Client: How does an antibody grip a surface that mixes arginines and glutamates with histidines and exposed hydrophobic groups? That is the problem posed by this site on a DUF5675 domain-containing protein from an uncultured Caudovirales phage.

Target: MMIEMIRDMSLSYCTLGRIIINGKTFFTIERPWIPDAQAIGGRKGVSCIPLGEYRLDRHNGEAFQKVWALVNPSLGVYHLPQDVPTLQKPFARTACLIHPANFAHELRGCIAPGKNRAQDGAKQWMVSRSRDAVNEIRTLIGSALDVRITITDFQQRKTNELRIP

Starting Fv: VH: EVQLVESGGGLVQPGGSLRLSCAASEFTFDDYDFSWVRQAPGKGLEWVSVIYVGDVTYYADSVKGRFTISRDNSKNTLYLQMNSLRAEDTGVYYCARAYVSIFFYWGQGTLVTVSS VL: DIQMTQSPSSLSASVGDRVTITCQASQDIVENLNWYQQKPGKAPKLLIFDIDTLRTGVPSRFSASGSGTDFTFTISSLQPEDIATYYCHQSYKGLHTFGQGTRLEIK

The predicted pose of the binder on its target:
């Protein structure tokens, strides 16, 4: 199963996008992209994860059960801290999940899907009905094995479309 | 195990200032969000302020402009600077470690009394 | 601001009773509701988060449900150690509000 995620707006404090699964669309919010010369996966704790293709591993933790971690070691993104090679530990991203949340500042590299995209009273972008979105994503993924997600932006999407003669 | 210990409470006159501290141990301080929650004597819980990783902060309207939340990651310490204190600020102040705006761990509190 | 109204304000029940506490939001908060227990003289303790998810180590006699504006917390068989004040807590749109609390006593 291949899931498409498209980042459509980059702001100083967040990244807005959408996930598309079997023709259904969910809005997303993430941290902004903040590069780090020593970390291919972006600055730990404050950045979203890089554009690219990820494996989805099933995840159960203290705060979130039956969610997914995005994994691509070549992009510096691992499931659990114990999966990280010793020399990579200061720089690696771990437990970058798809899970419920509303604002980018609640995330540390995770992706929060929502049924709605909104602004708060200070005009800060957010997603809402995030729990509903995660529940629907669970139903759409079901028991599928070998699930992958591709994260692109509008610029990369345009390039891919023009590649087809 | 996670430990959060508040200090700096005491008696202060109206209009005065006080700085609360919350010392954290047994976890990587930098990786977490923190909140202050207060409780007036015999009353319920009232959220005061939150600081997220990356130092984004929010305040309850009742304290906005008077209180400042901050953190020093090198000292594993959360702070609440309280200025222009009022009698209604009297209460026990708890620090809490937060994740996705959920308060999983709490300190035992420090008492602030604002009285003439 | 979102206001959270708990009912009842206080409750007295016998060991073994089913206890129900409700919390009503002034507007739709959809999914951002948690429940805390505070025993006399102690700090609050998280019991249930994300509407109905039981924290690890919390006894199965505790449960919760709800959506939108109406939320319910239940103790299926009251135990003596459940004497406490219970609070709902919402965090929708970056604001945090507690209910006024429900004080639970044993007869």
């Amino acid at each position: 199963m291949m899931i498409e995620m498209i980042r459509d707006m980059s702001l100083s404090y967040c990244t807005l996008g959408r996930i598309i699964i079997n023709g259904k669309t969910f809005f997303t919010i993430e941290r902004p992209w903040i590069p780090d010369a020593q970390a291919i996966g972006g600055r730990k704790g404050v950045s979203c994860i890089p554009l690219g293709e990820y494996r989805l591993d099933r995840h159960n933790g203290e705060a979130f059960q039956k969610v997914w971690a995005l994994v691509n070691p070549s992009l510096g993104v691992y499931h659990l801290p114990q999966d990280v090679p010793t020399l990579q530990k200061p720089f690696a991203r771990t437990a970058c999940l798809i899970h419920p949340a509303n604002f980018a500042h609640e995330l540390r590299g995770c992706i929060a899907p929502g049924k709605n995209r909104a602004q708060d009273g200070a005009k800060q972008w957010m997603v809402s009905r995030s729990r509903d979105a995660v529940n629907e994503i669970r139903t759409l993924i079901g028991s599928a094995l070998d699930v992958r997600i591709t994260i692109t932006d509008f610029q990369q999407r345009k390039t891919n479309e023009l590649r087809i003669p | 195990e996670v430990q959060l210990v508040e200090s700096g409470g005491g008696l202060v006159q109206p209009g005065g200032s006080l700085r609360l501290s919350c010392a954290a141990s047994e976890f990587t301080f930098d990786d977490y969000d923190f909140s202050w929650v207060r409780q007036a004597p015999g009353k319920g819980l009232e959220w005061v302020s939150v600081i997220y990783v990356g130092d984004v902060t929010y305040y309850a309207d009742s304290v906005k402009g008077r209180f400042t939340i901050s953190r020093d990651n090198s000292k594993n310490t959360l702070y609440l600077q309280m200025n222009s204190l009022r009698a209604e600020d009297t209460g026990v102040y708890y620090c809490a470690r937060a994740y996705v705006s959920i308060f999983f761990y709490w300190g035992q509190g420090t008492l602030v009394t604002v009285s003439s | 601001d979102i206001q959270m109204t708990q009912s009842p304000s206080s409750l007295s029940a016998s060991v073994g009773d089913r206890v129900t506490i409700t919390c009503q939001a002034s507007q739709d908060i959809v999914e951002n509701l948690n429940w805390y227990q505070q025993k006399p003289g102690k700090a609050p303790k998280l019991l249930i988060f994300d509407i109905d998810t039981l924290r690890t180590g919390v006894p199965s006699r505790f449960s919760a449900s709800g959506s939108g504006t109406d939320f319910t917390f239940t103790i299926s068989s009251l135990q003596p150690e459940d004497i406490a004040t219970y609070y709902c807590h919402q965090s929708y749109k970056g604001l945090h509000t507690f209910g006024q609390g429900t004080r639970l006593e044993i007869k």

Consultant: Numbering is sequential along each chain. All structures and binding effects here are computed, not measured, and may be mistaken.

Client: With the starting Fv as the baseline, do light-chain I51V and Y92F favour or disfavour binding?

Consultant: They are predicted to disfavour it strongly. In the baseline, I51 rests against target R131 and Y92 against target M126. The changes remove only a methylene and a hydroxyl, yet the mutant cannot be placed reliably, and the old contacts do not explain why.

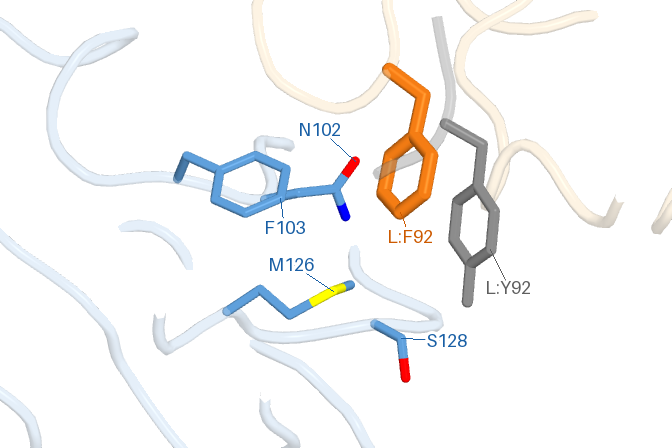
Light-chain Y92F near target F103 and M126, with the old side chain gray, the new one orange and target residues blue. Here and below, any dashes link polar atoms that lie close in one sampled model; the text follows the consensus of the predictions, so the two can differ.

Client: Do heavy-chain Y58T and light-chain E31N tend to improve binding or spoil it?

Consultant: They are expected to spoil it badly, leaving the binding geometry uncertain. Y58 lies against target H105 and hydrogen-bonds to target Q124, while E31 hydrogen-bonds to the target backbone from R129 to R131. Both replacements are shorter and may not reach those partners.

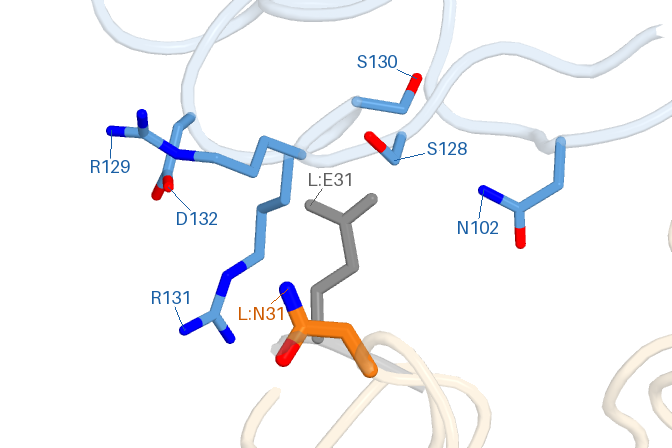
Light-chain E31N near target R129, S130 and R131.

Client: What is the binding consequence of light-chain E31D with Y92F?

Consultant: Greatly reduced binding is predicted, with no dependable pose. Aspartate keeps the charge but may fall short of the target backbone around S130. The ring beside target M126 changes too, so the cause remains open.

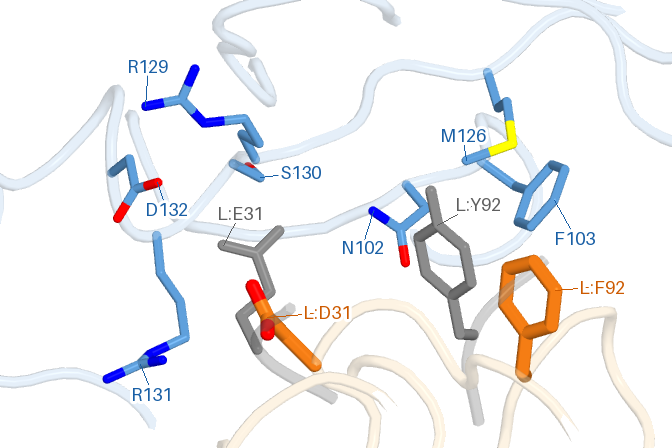
Light-chain E31D and Y92F near target M126, R129 and R131.

Client: Is heavy-chain D31Q favourable or unfavourable?

Consultant: Very unfavourable in the prediction, and no convincing complex emerges. D31 hydrogen-bonds to target R108 through backbone, which glutamine could also do in principle. Losing negative charge near that arginine may be the trouble.

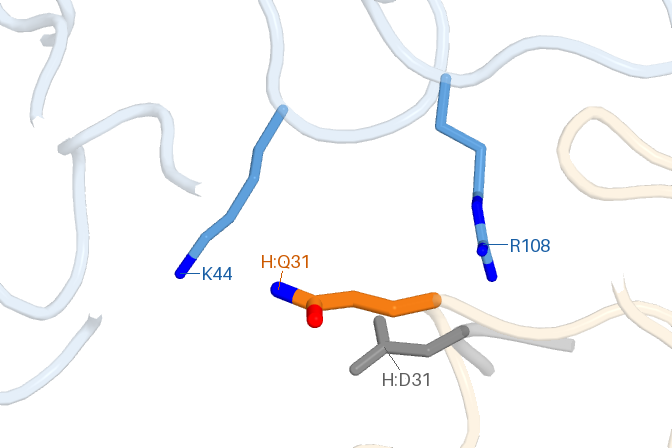
Heavy-chain D31Q near target K44 and R108.

Client: Does heavy-chain Y32P improve or spoil things?

Consultant: It is predicted to spoil binding severely, with no trustworthy placement. Y32 only grazes target R108, but its heavy-chain neighbours D31 and D33 both engage that arginine. Proline restricts the backbone and might distort their loop.

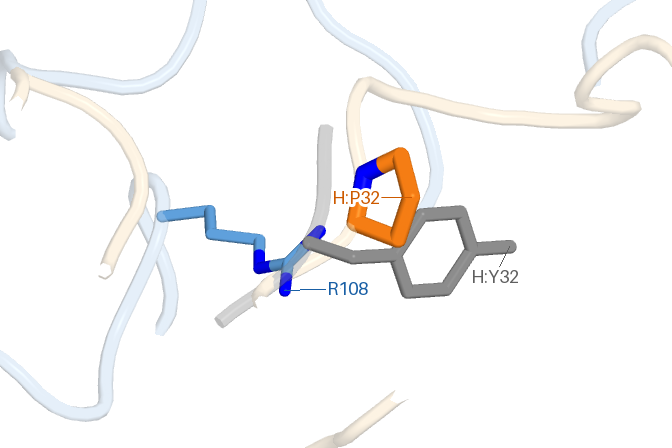
Heavy-chain Y32P near target R108.

Client: Summarise the effect of heavy-chain Y99D with light-chain F49Y.

Consultant: Much weaker predicted binding, and an unresolved pose. Y99 covers target A63, F64 and R108, and F49 also meets target A63. Swapping a ring for a charge and adding a hydroxyl could each suit this largely nonpolar patch poorly.

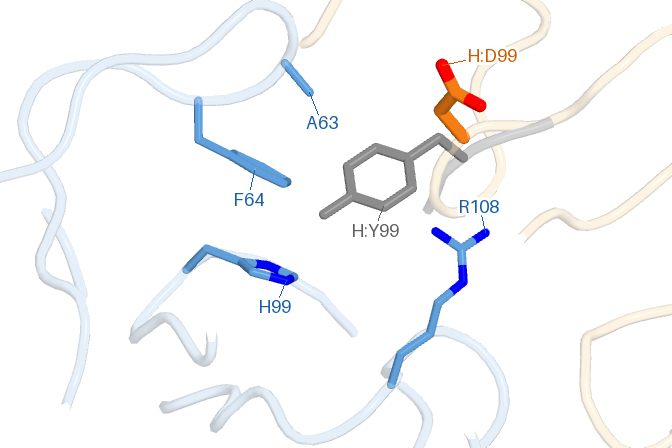
Heavy-chain Y99D laid onto the earlier design's pose, near target A63, F64 and R108.

Client: Do heavy-chain Y52F and light-chain K93G favour binding or disfavour it?

Consultant: They are predicted to favour it, and this mutant becomes the baseline. F52 keeps the ring contact with target H105. K93 only skims target F103, D120 and M126, whereas G93 makes a backbone hydrogen bond to target H105. Light-chain Y92 gains contact with target F103, though light-chain E31 loses some hold on target R129 and S130. Removing the lysine may let the loop settle closer, but neither change is tested alone.

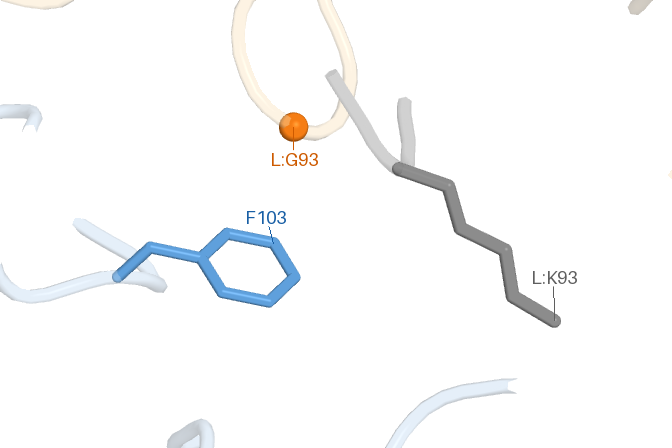
Light-chain K93G near target F103, with the old binder laid onto the new pose.

Client: Would light-chain V30E tend to improve or spoil binding?

Consultant: It is expected to improve it greatly, and joins the baseline. Valine now touches target S128. Glutamate keeps that contact, adds target N102 and hydrogen-bonds to the backbone of target R129. Its extra reach and ability to accept hydrogen bonds probably suit this polar stretch. Heavy-chain V100 also gains contact with target H99.

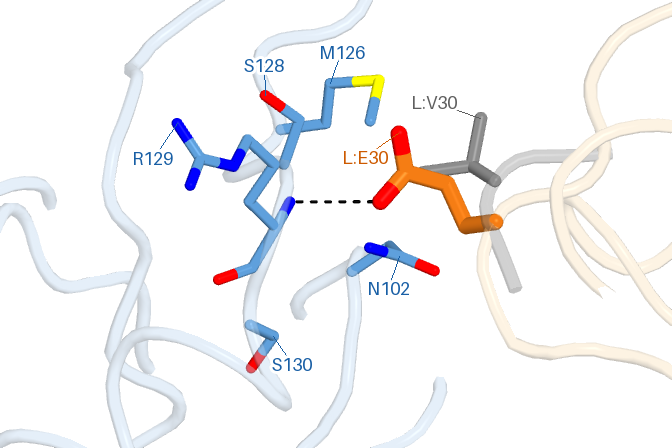
Light-chain V30E near target N102, S128 and R129.

Client: What follows from heavy-chain V100I with light-chain E31V?

Consultant: Reduced binding, as modelled. I100 still meets target F64 and H99, and V31 still meets target R131, but heavy-chain S101 loses its hydrogen bond to target E106. The larger isoleucine might displace that serine, or the lost charge beside the arginine might matter.

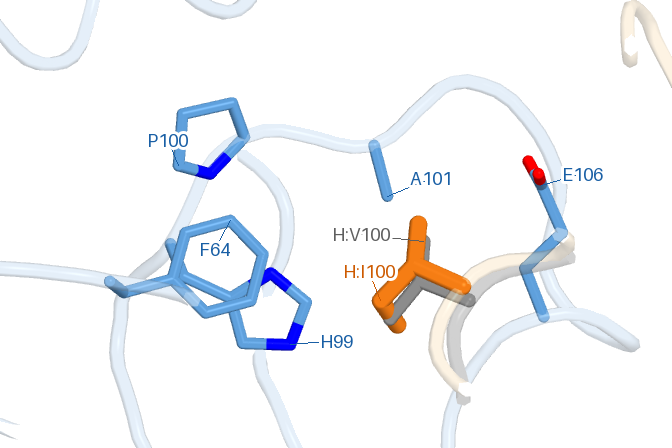
Heavy-chain V100I near target F64, H99 and E106.

Client: Are heavy-chain G54T and light-chain F49L favourable or not?

Consultant: The prediction is unfavourable. Threonine, like glycine, only brushes the target near V46, and leucine scarcely reaches target A63, where the ring sat. Heavy-chain V53 loses its backbone hydrogen bond to target R31. Heavy-chain D33 regains a salt bridge to target R108, apparently without making up the loss.

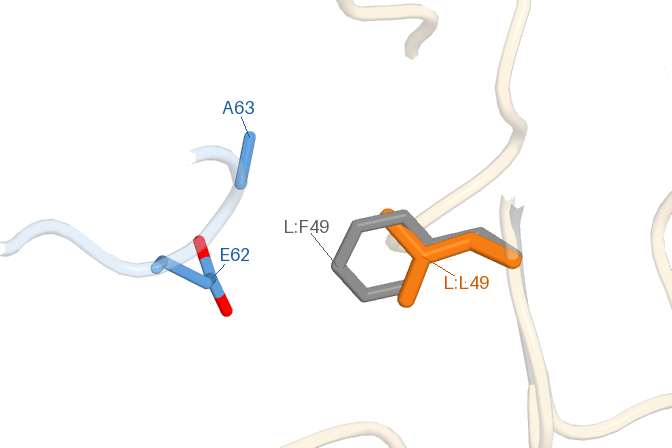
Light-chain F49L near target E62 and A63.

Client: Do heavy-chain F52Y and light-chain Y92F improve binding or spoil it?

Consultant: They are predicted to improve it, and both enter the baseline. The restored Y52 stays against target H105, while heavy-chain Y58 recovers its contact there and its hydrogen bond to target Q124. F92 keeps target F103 and M126 and adds target D120. Either change could be responsible. Y92F also appears in earlier mutants that fare poorly, so its value seems to depend on the accompanying changes.

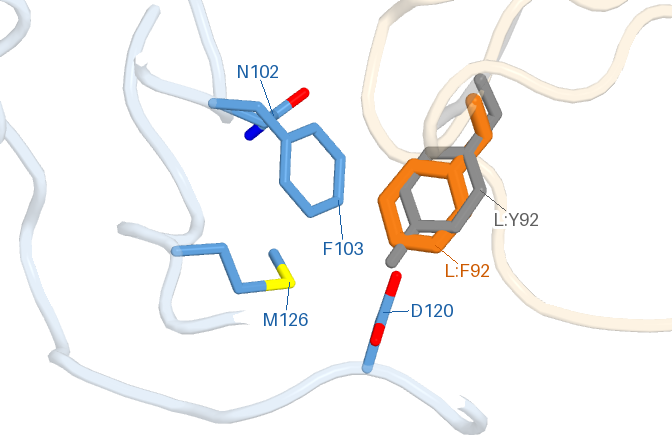
Light-chain Y92F near target F103, D120 and M126.

Client: What does heavy-chain F104L do to binding?

Consultant: It sharply reduces predicted binding. Phenylalanine spans target E62 and A63, while leucine keeps only E62. Heavy-chain Y58 also lets go of target H105 and Q124, and heavy-chain V100 of target E106. The broad ring may therefore help seat the whole heavy chain.

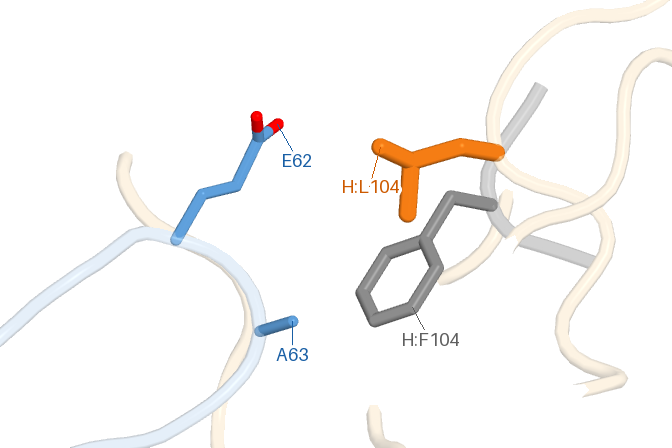
Heavy-chain F104L near target E62 and A63.

Client: Do heavy-chain S101R and light-chain D50L favour or disfavour binding?

Consultant: They are expected to disfavour it heavily. Arginine replaces serine's hydrogen bond to target E106 with a salt bridge, and L50 adds contact with target F64 while keeping the backbone hydrogen bond to target R131. However, heavy-chain Y58 loses its bond to target Q124, and heavy-chain V100 leaves target E106. Crowding by arginine or the loss of aspartate's charge may outweigh the new contacts.

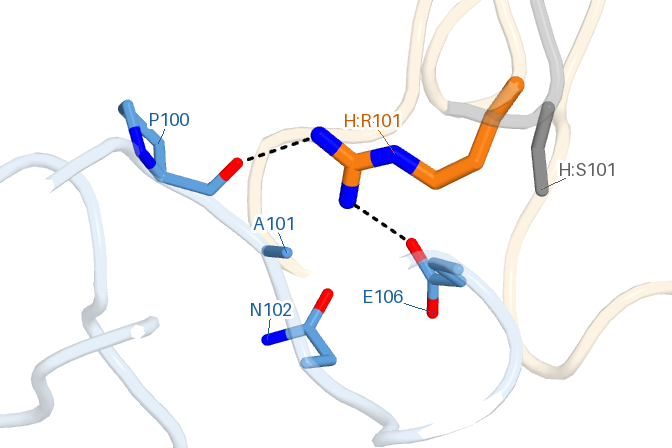
Heavy-chain S101R near target N102 and E106.

Client: Do heavy-chain Y99E and F104L tend to improve it or spoil it?

Consultant: They are predicted to spoil it badly. E99 keeps target A63, loses target F64 and R108, and brings negative charge close to target E62. L104 hardly reaches that glutamate, and heavy-chain Y58 and V100 lose contacts again. Repulsion is plausible, but F104L alone already gives a large predicted loss.

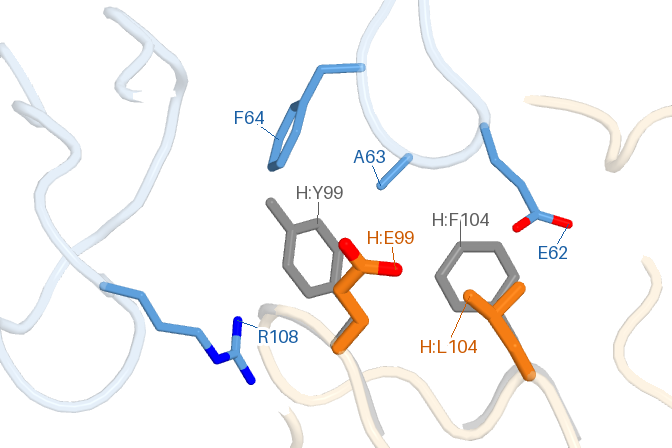
Heavy-chain Y99E and F104L near target E62, A63, F64 and R108.

Client: And the consequence of heavy-chain V56F with light-chain F92D?

Consultant: Greatly reduced binding is expected. Position 56 merely trades a glancing contact with target H105 for one with target R31. D92 loses target D120 and M126 and only skims target F103, while heavy-chain Y58 disengages. A small charged group probably replaces the ring poorly here, although V56F may contribute.

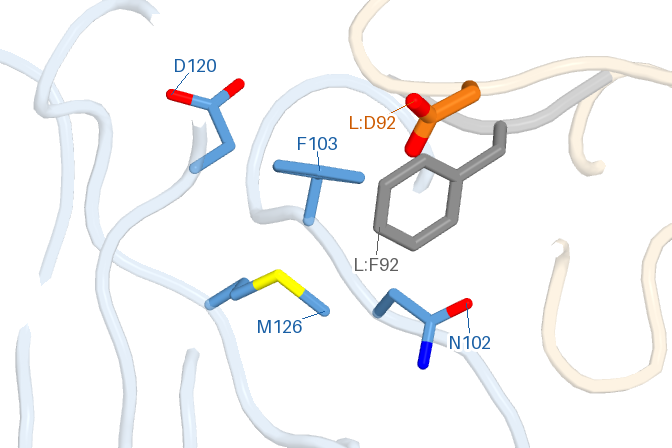
Light-chain F92D near target F103, D120 and M126.

Client: Which design is best overall?

Consultant: The one with light-chain V30E, Y92F and K93G and the original heavy chain. It is predicted to bind far better than the start, with a confidently modelled interface.

Final Fv: VH: EVQLVESGGGLVQPGGSLRLSCAASEFTFDDYDFSWVRQAPGKGLEWVSVIYVGDVTYYADSVKGRFTISRDNSKNTLYLQMNSLRAEDTGVYYCARAYVSIFFYWGQGTLVTVSS VL: DIQMTQSPSSLSASVGDRVTITCQASQDIEENLNWYQQKPGKAPKLLIFDIDTLRTGVPSRFSASGSGTDFTFTISSLQPEDIATYYCHQSFGGLHTFGQGTRLEIK

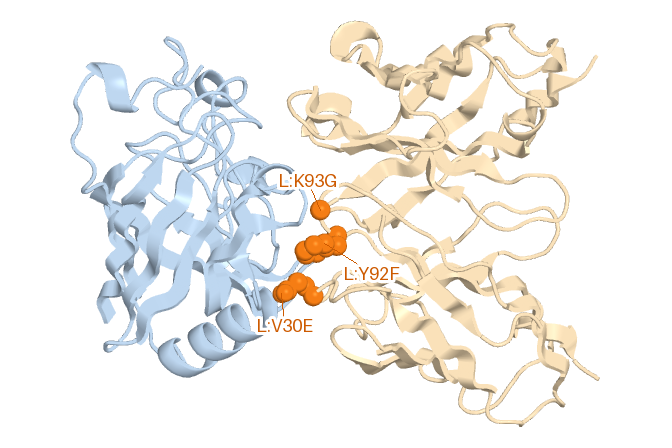
The final complex, with the target pale blue, the binder pale orange and side chains that differ from the start as orange spheres.

Client: So what does this target want?

Consultant: The predictions favour aromatic rings over target E62, A63 and F64, supplied by heavy-chain Y99 and F104 and light-chain F49. Heavy-chain Y52 and Y58 meet target H105, and light-chain F92 covers target F103 and M126, with glycine next door at 93. Compact heavy-chain V100 and S101 sit by target E106.

They also favour acids near the target's arginines: light-chain E30 reaching the R129 backbone, light-chain E31, D50 and D52 around R131, and heavy-chain D31 by R108. The clearest single-change evidence supports light-chain E30 and heavy-chain D31 and F104, and argues against proline at heavy-chain 32. More tentatively, since the evidence comes from paired changes, avoid replacing the contacting rings with acids, shortening light-chain E31 or enlarging the residues beside target E106.